Student: The surface this nanobody covers is mostly helical and rich in leucines, with loops alongside. It belongs to a putative nucleotidyltransferase substrate binding domain-containing protein from Meiothermus.

The target is: MARSALVWTPPLGLLGRIHWEDGRVNLKKGGIAAIVGLARVYALEAGSLARPTLERLRAATQARLLPPGEAEDLSEAFLFLSQLRLRHQLTALLRNQTLSNRVAQAALSPREQQMLRQVFLLIRRAQHNLAARFRLQA

The starting binder is: EVQLVESGGGLVQPGGSLRLSCAASGGTSDTDLTGWFRQAPGKEREFVAAIYLLLGTTAYADSVKGRFTISADNSKNTAYLQMNSLKPEDTAVYYCAKINLDFNFDWGQGTLVTVSS

Tutor: Numbering runs sequentially along each chain, without an antibody scheme. All structures and outcomes here are computed, and none has been checked by experiment. Each design alters the baseline, the best binder so far.

Student: Binder Asp30 touches target Pro52 and hydrogen-bonds to Thr53. Binder Tyr52 touches target Leu86 and hydrogen-bonds to Ser82, while binder Asn100 grazes target Arg85. Is Asp30Glu/Tyr52Phe/Asn100Asp harmful or helpful?

Tutor: Helpful, the predictions say, and it becomes the baseline. The longer Glu30 keeps the hydrogen bonds and also reaches target Phe78. Phe52 gives up Ser82 but stays against Leu86, which binder Leu55 now meets too. Asp100 remains marginal. Extra packing may explain the gain, though no single substitution can take the credit.

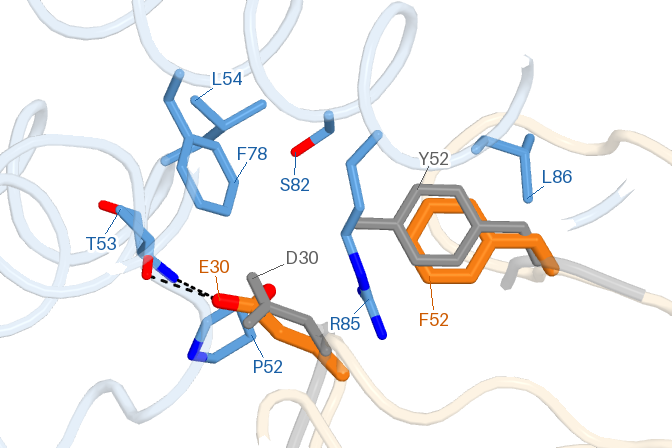
Asp30Glu and Tyr52Phe, with old side chains gray and new ones orange, near target Thr53, Phe78, Ser82 and Leu86 in blue. These views use one predicted model apiece and draw its polar contacts as dashes; the text counts only contacts that most of the models share.

Student: Consider Thr31Asp/Phe52Tyr/Leu53Glu. Binder Thr31 touches target Phe78, and its backbone hydrogen-bonds to Arg85. Phe52 rests on Leu86, and binder Leu53 has no consistent partner. Does this raise, lower or preserve predicted binding?

Tutor: It lowers it sharply. No reliable complex emerges, so there are no new contacts to read. Two added carboxylates near a greasy surface could be responsible.

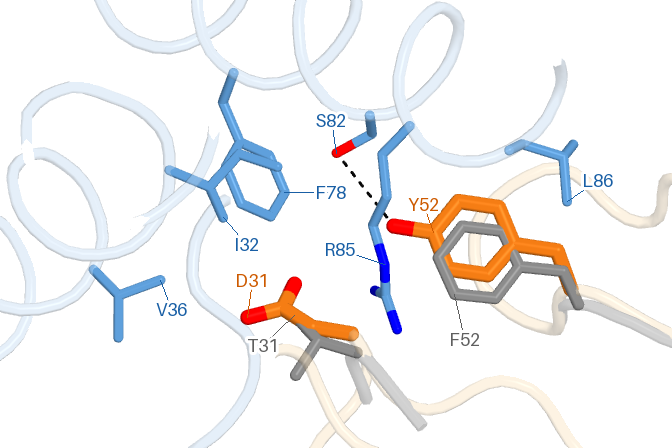
Thr31Asp and Phe52Tyr near target Phe78, Ser82, Arg85 and Leu86.

Student: Binder Leu54 lies against target Phe78. Is Leu54Gly a gain or a loss?

Tutor: A predicted loss. Glycine makes no lasting contact, and binder Thr31, Leu55 and Leu101 lose target Phe78, Leu86 and Ile32, respectively. Removing the side chain may loosen the loop and shift how the binder sits.

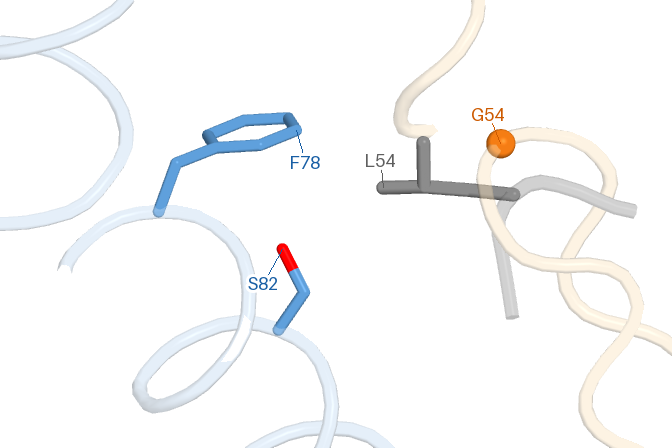
Leu54Gly beside target Phe78 and Ser82.

Student: In CDR3, binder Phe105 touches target Leu99. Is Phe105Ile better than the baseline, worse or the same?

Tutor: About the same, as modelled, so Phe105 stays. Isoleucine only brushes Leu99, suggesting that close packing here matters little.

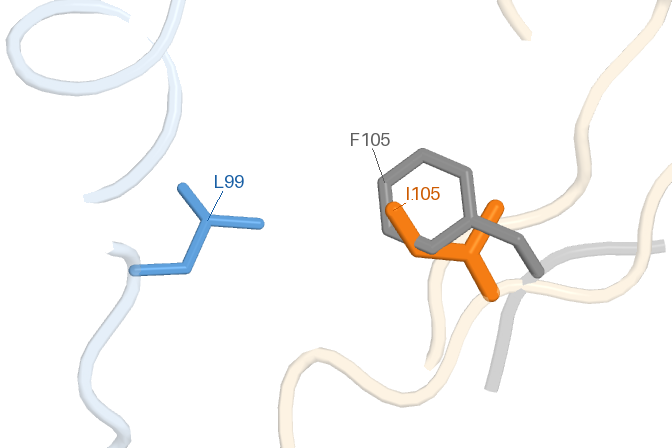
Phe105Ile beside target Leu99.

Student: In CDR2, binder Leu55 covers target Ser82, Gln83 and Leu86. What is your verdict on Leu55Asn: a help, a hindrance or neither?

Tutor: A hindrance, by prediction. Asparagine hardly reaches Gln83 and Leu86 and leaves Ser82. It is similar in size but polar, and probably sheds its water less readily to lie against this helix.

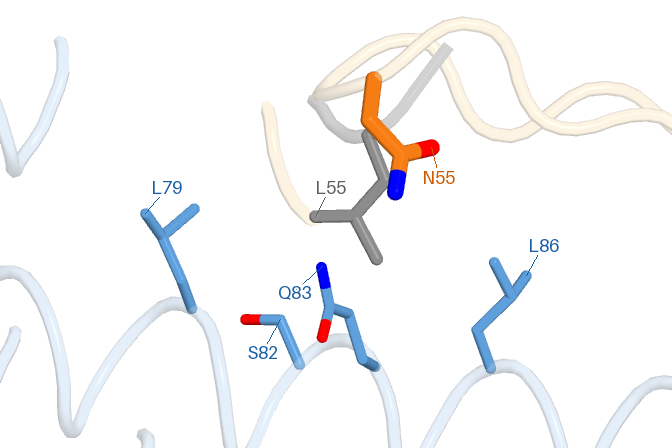
Leu55Asn near target Ser82, Gln83 and Leu86.

Student: Besides Leu55 on that helix, binder Leu33 touches target Leu90. Binder Leu101 meets target Lys28, Ile32 and Arg85, with a backbone hydrogen bond to target Asn101. How would you characterise Leu33Pro/Leu55Trp/Leu101Ile?

Tutor: Very unfavourable: predicted binding suffers badly, and the binder cannot be placed with confidence. Proline might distort the backbone, tryptophan might crowd the helix, or isoleucine might fit poorly, but their effects cannot be separated.

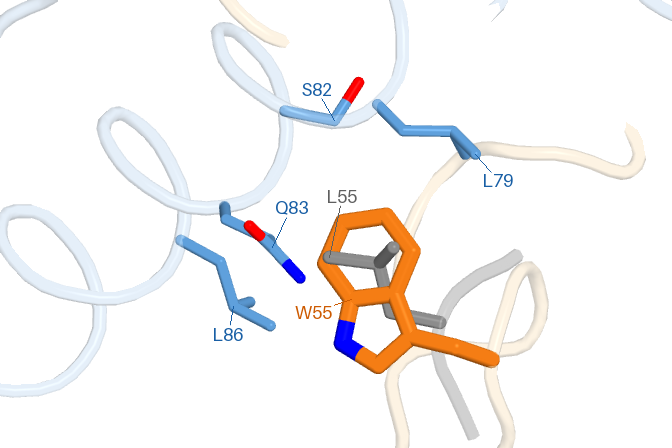
Leu55Trp, overlaid on the baseline complex, near target Leu79, Ser82, Gln83 and Leu86.

Student: Binder Phe52 and Leu55 share target Leu86, and binder Asp100 skims target Arg85. Is Phe52Tyr/Leu55Glu/Asp100Phe harmful or helpful?

Tutor: Very harmful, apparently, as the prediction finds no convincing bound arrangement. A penalty for charge at position 55 would fit the asparagine result, though either accompanying substitution could contribute.

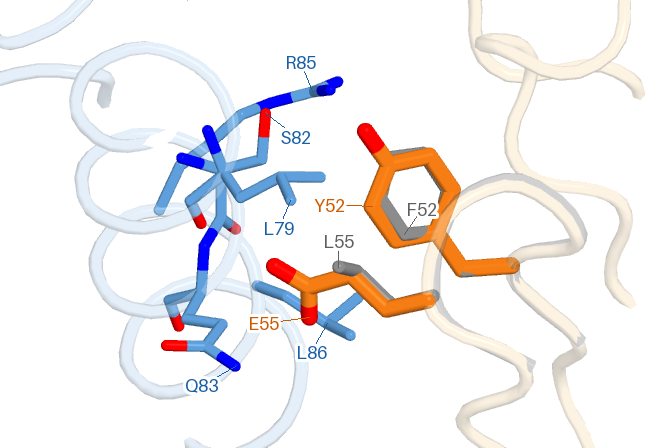
Leu55Glu and Phe52Tyr, overlaid on the baseline complex, near target Ser82, Gln83 and Leu86.

Student: Consider Leu33Trp/Phe52Asp/Leu101Asp. The first two original residues touch target Leu90 and Leu86, and the third spans Lys28, Ile32 and Arg85. Does modelled binding rise, fall or hold?

Tutor: It falls. Trp33 reaches target Leu86, Leu90 and Leu93, and Asp52 still touches Leu86. Asp101 keeps the backbone hydrogen bond and forms a salt bridge with Lys28, but loses Ile32 and Arg85. Putting charges in two hydrophobic positions plausibly costs more than the new contacts repay.

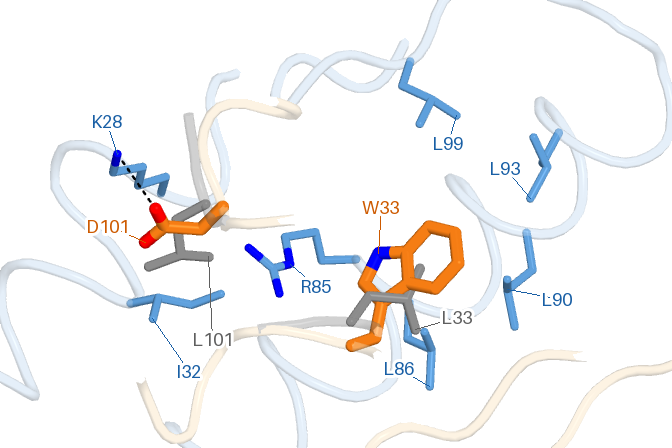
Leu101Asp and Leu33Trp near target Lys28, Ile32, Leu86, Leu90 and Leu93.

Student: Binder Thr57 also leans on target Leu86. Would you call Thr57Ala a gain or a loss?

Tutor: A wash in the predictions, so threonine stays. Alanine scarcely reaches Leu86, but binder Phe52 and Leu55 may cover it well enough.

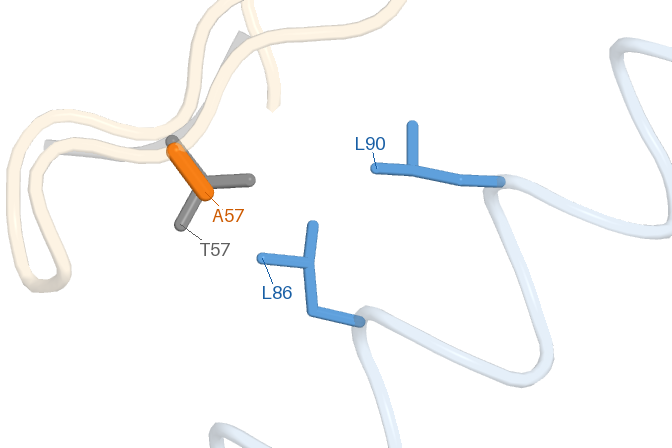
Thr57Ala beside target Leu86 and Leu90.

Student: Binder Phe103 sits against target Gln89 and the loop residues Leu99, Ser100 and Asn101. Is Phe103Leu better, worse or the same?

Tutor: Far better, as computed, and it becomes the baseline. Leucine keeps the loop contacts and drops Gln89, while binder Leu55 loses target Leu86. Those losses do not explain the gain; perhaps the smaller side chain fits the loop with less strain.

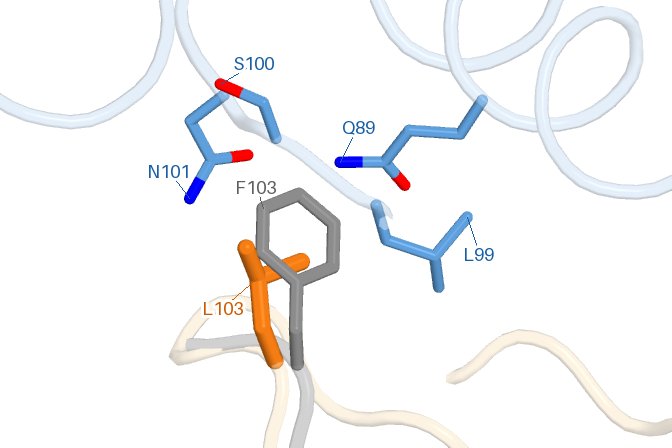
Phe103Leu near target Gln89, Leu99, Ser100 and Asn101.

Student: Back in CDR1, binder Leu33 touches target Leu90. Is Leu33Ile a help, a hindrance or neither?

Tutor: A predicted help, and it is carried forward. Isoleucine trades Leu90 for target Arg85 and Leu86. Branching closer to the backbone seems to direct the same hydrophobic bulk toward a more suitable part of the helix.

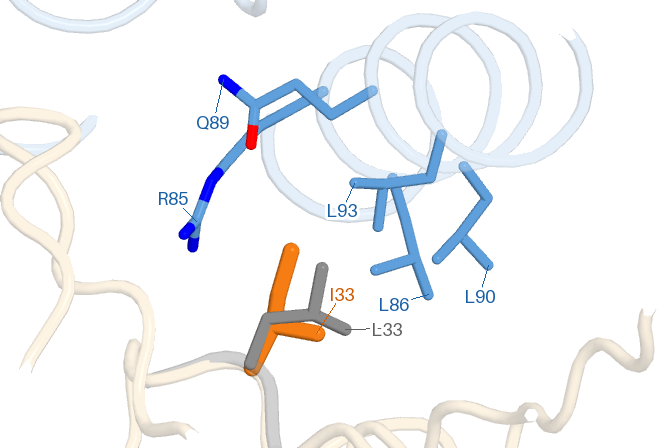
Leu33Ile near target Arg85, Leu86 and Leu90.

Student: In this baseline, binder Leu54 contacts target Phe78 and Leu79. Characterise the effect of Leu54Val.

Tutor: Neutral: expected binding is about unchanged, and leucine stays. Valine only grazes both residues, while binder Leu55 picks up Leu79. Unlike glycine, valine may retain enough bulk to support the loop while its neighbour compensates.

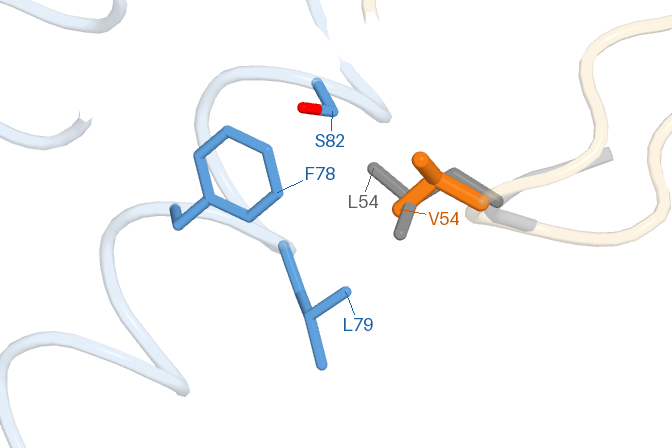
Leu54Val beside target Phe78, Leu79 and Ser82.

Student: Binder Asp102 forms a salt bridge with target Lys28. Is Asp102Tyr harmful or helpful?

Tutor: Severely harmful, according to the prediction. Tyrosine still lies against Lys28 but cannot pair with its charge. As this is the only substitution, it argues strongly that the salt bridge matters.

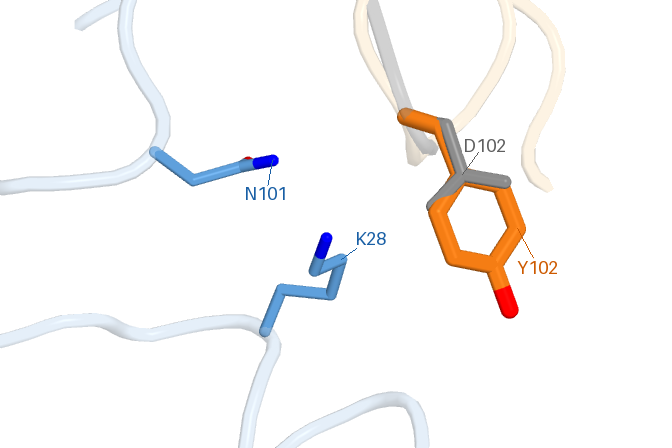
Asp102Tyr near target Lys28 and Asn101.

Student: Consider Thr31Trp, where the binder's threonine touches target Phe78 and bonds through its backbone to Arg85. Does it raise, lower or preserve binding?

Tutor: It greatly lowers predicted binding. Tryptophan keeps that bond but exchanges Phe78 for target Val36. Binder Asp100 gains a backbone hydrogen bond to Arg85, while binder Leu101 loses target Ala33. The large ring probably forces its surroundings into a poorer fit.

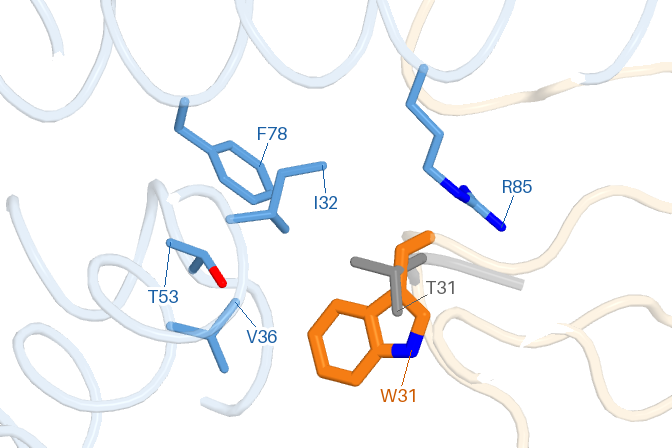
Thr31Trp near target Val36, Phe78 and Arg85.

Student: Binder Phe52 rests on target Leu86. Is Phe52Trp better than the baseline, worse or the same?

Tutor: Worse, as modelled. Tryptophan keeps Leu86 and adds target Ser82, but binder Leu55 loses Ser82. The bigger ring may be competing with its neighbour for space.

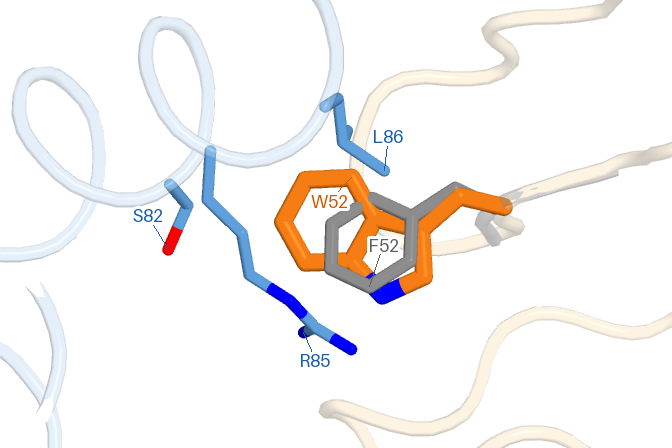
Phe52Trp near target Ser82, Arg85 and Leu86.

Student: Which design comes out best overall?

Tutor: The one carrying Asp30Glu/Leu33Ile/Tyr52Phe/Asn100Asp/Phe103Leu. It is predicted to bind far better than the starting nanobody, with a confidently modelled interface.

Its sequence is: EVQLVESGGGLVQPGGSLRLSCAASGGTSETDITGWFRQAPGKEREFVAAIFLLLGTTAYADSVKGRFTISADNSKNTAYLQMNSLKPEDTAVYYCAKIDLDLNFDWGQGTLVTVSS

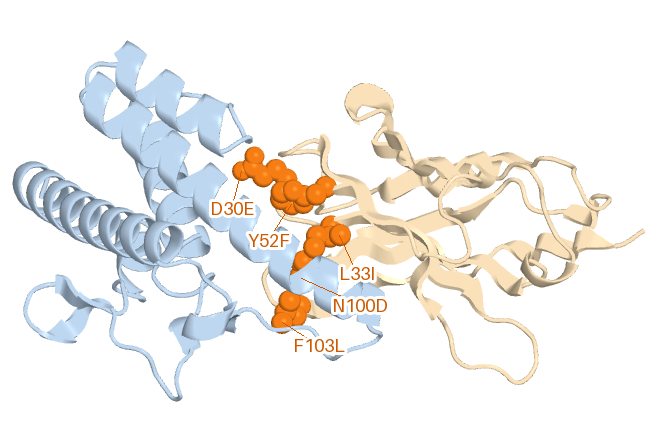
The final complex, with the target pale blue, the binder pale orange and side chains that differ from the start as orange spheres.

Student: What does this target want from a binder?

Tutor: The predictions favour well-fitted hydrophobic side chains along the target helix from Phe78 to Leu94. On the binder, that means isoleucine at 33, phenylalanine at 52, leucine or valine at 54, and leucine at 55. Framework Phe37 and Phe47 cover the helix's far end, though no design varies them.

In CDR3, the predictions favour leucine at 103 against the target's loop and aspartate at 102 to pair with target Lys28. Binder Leu101, between target Ile32 and Arg85, and Glu30, bonded to target Thr53, also look worth keeping, although both positions change only in combinations. Binder positions 57 and 105 tolerate smaller residues.

The things to avoid are tryptophan at 31 or 52, glycine at 54, a polar residue at 55, and losing the charge at 102. On this surface, the predictions reward shape and matching chemistry more than added bulk.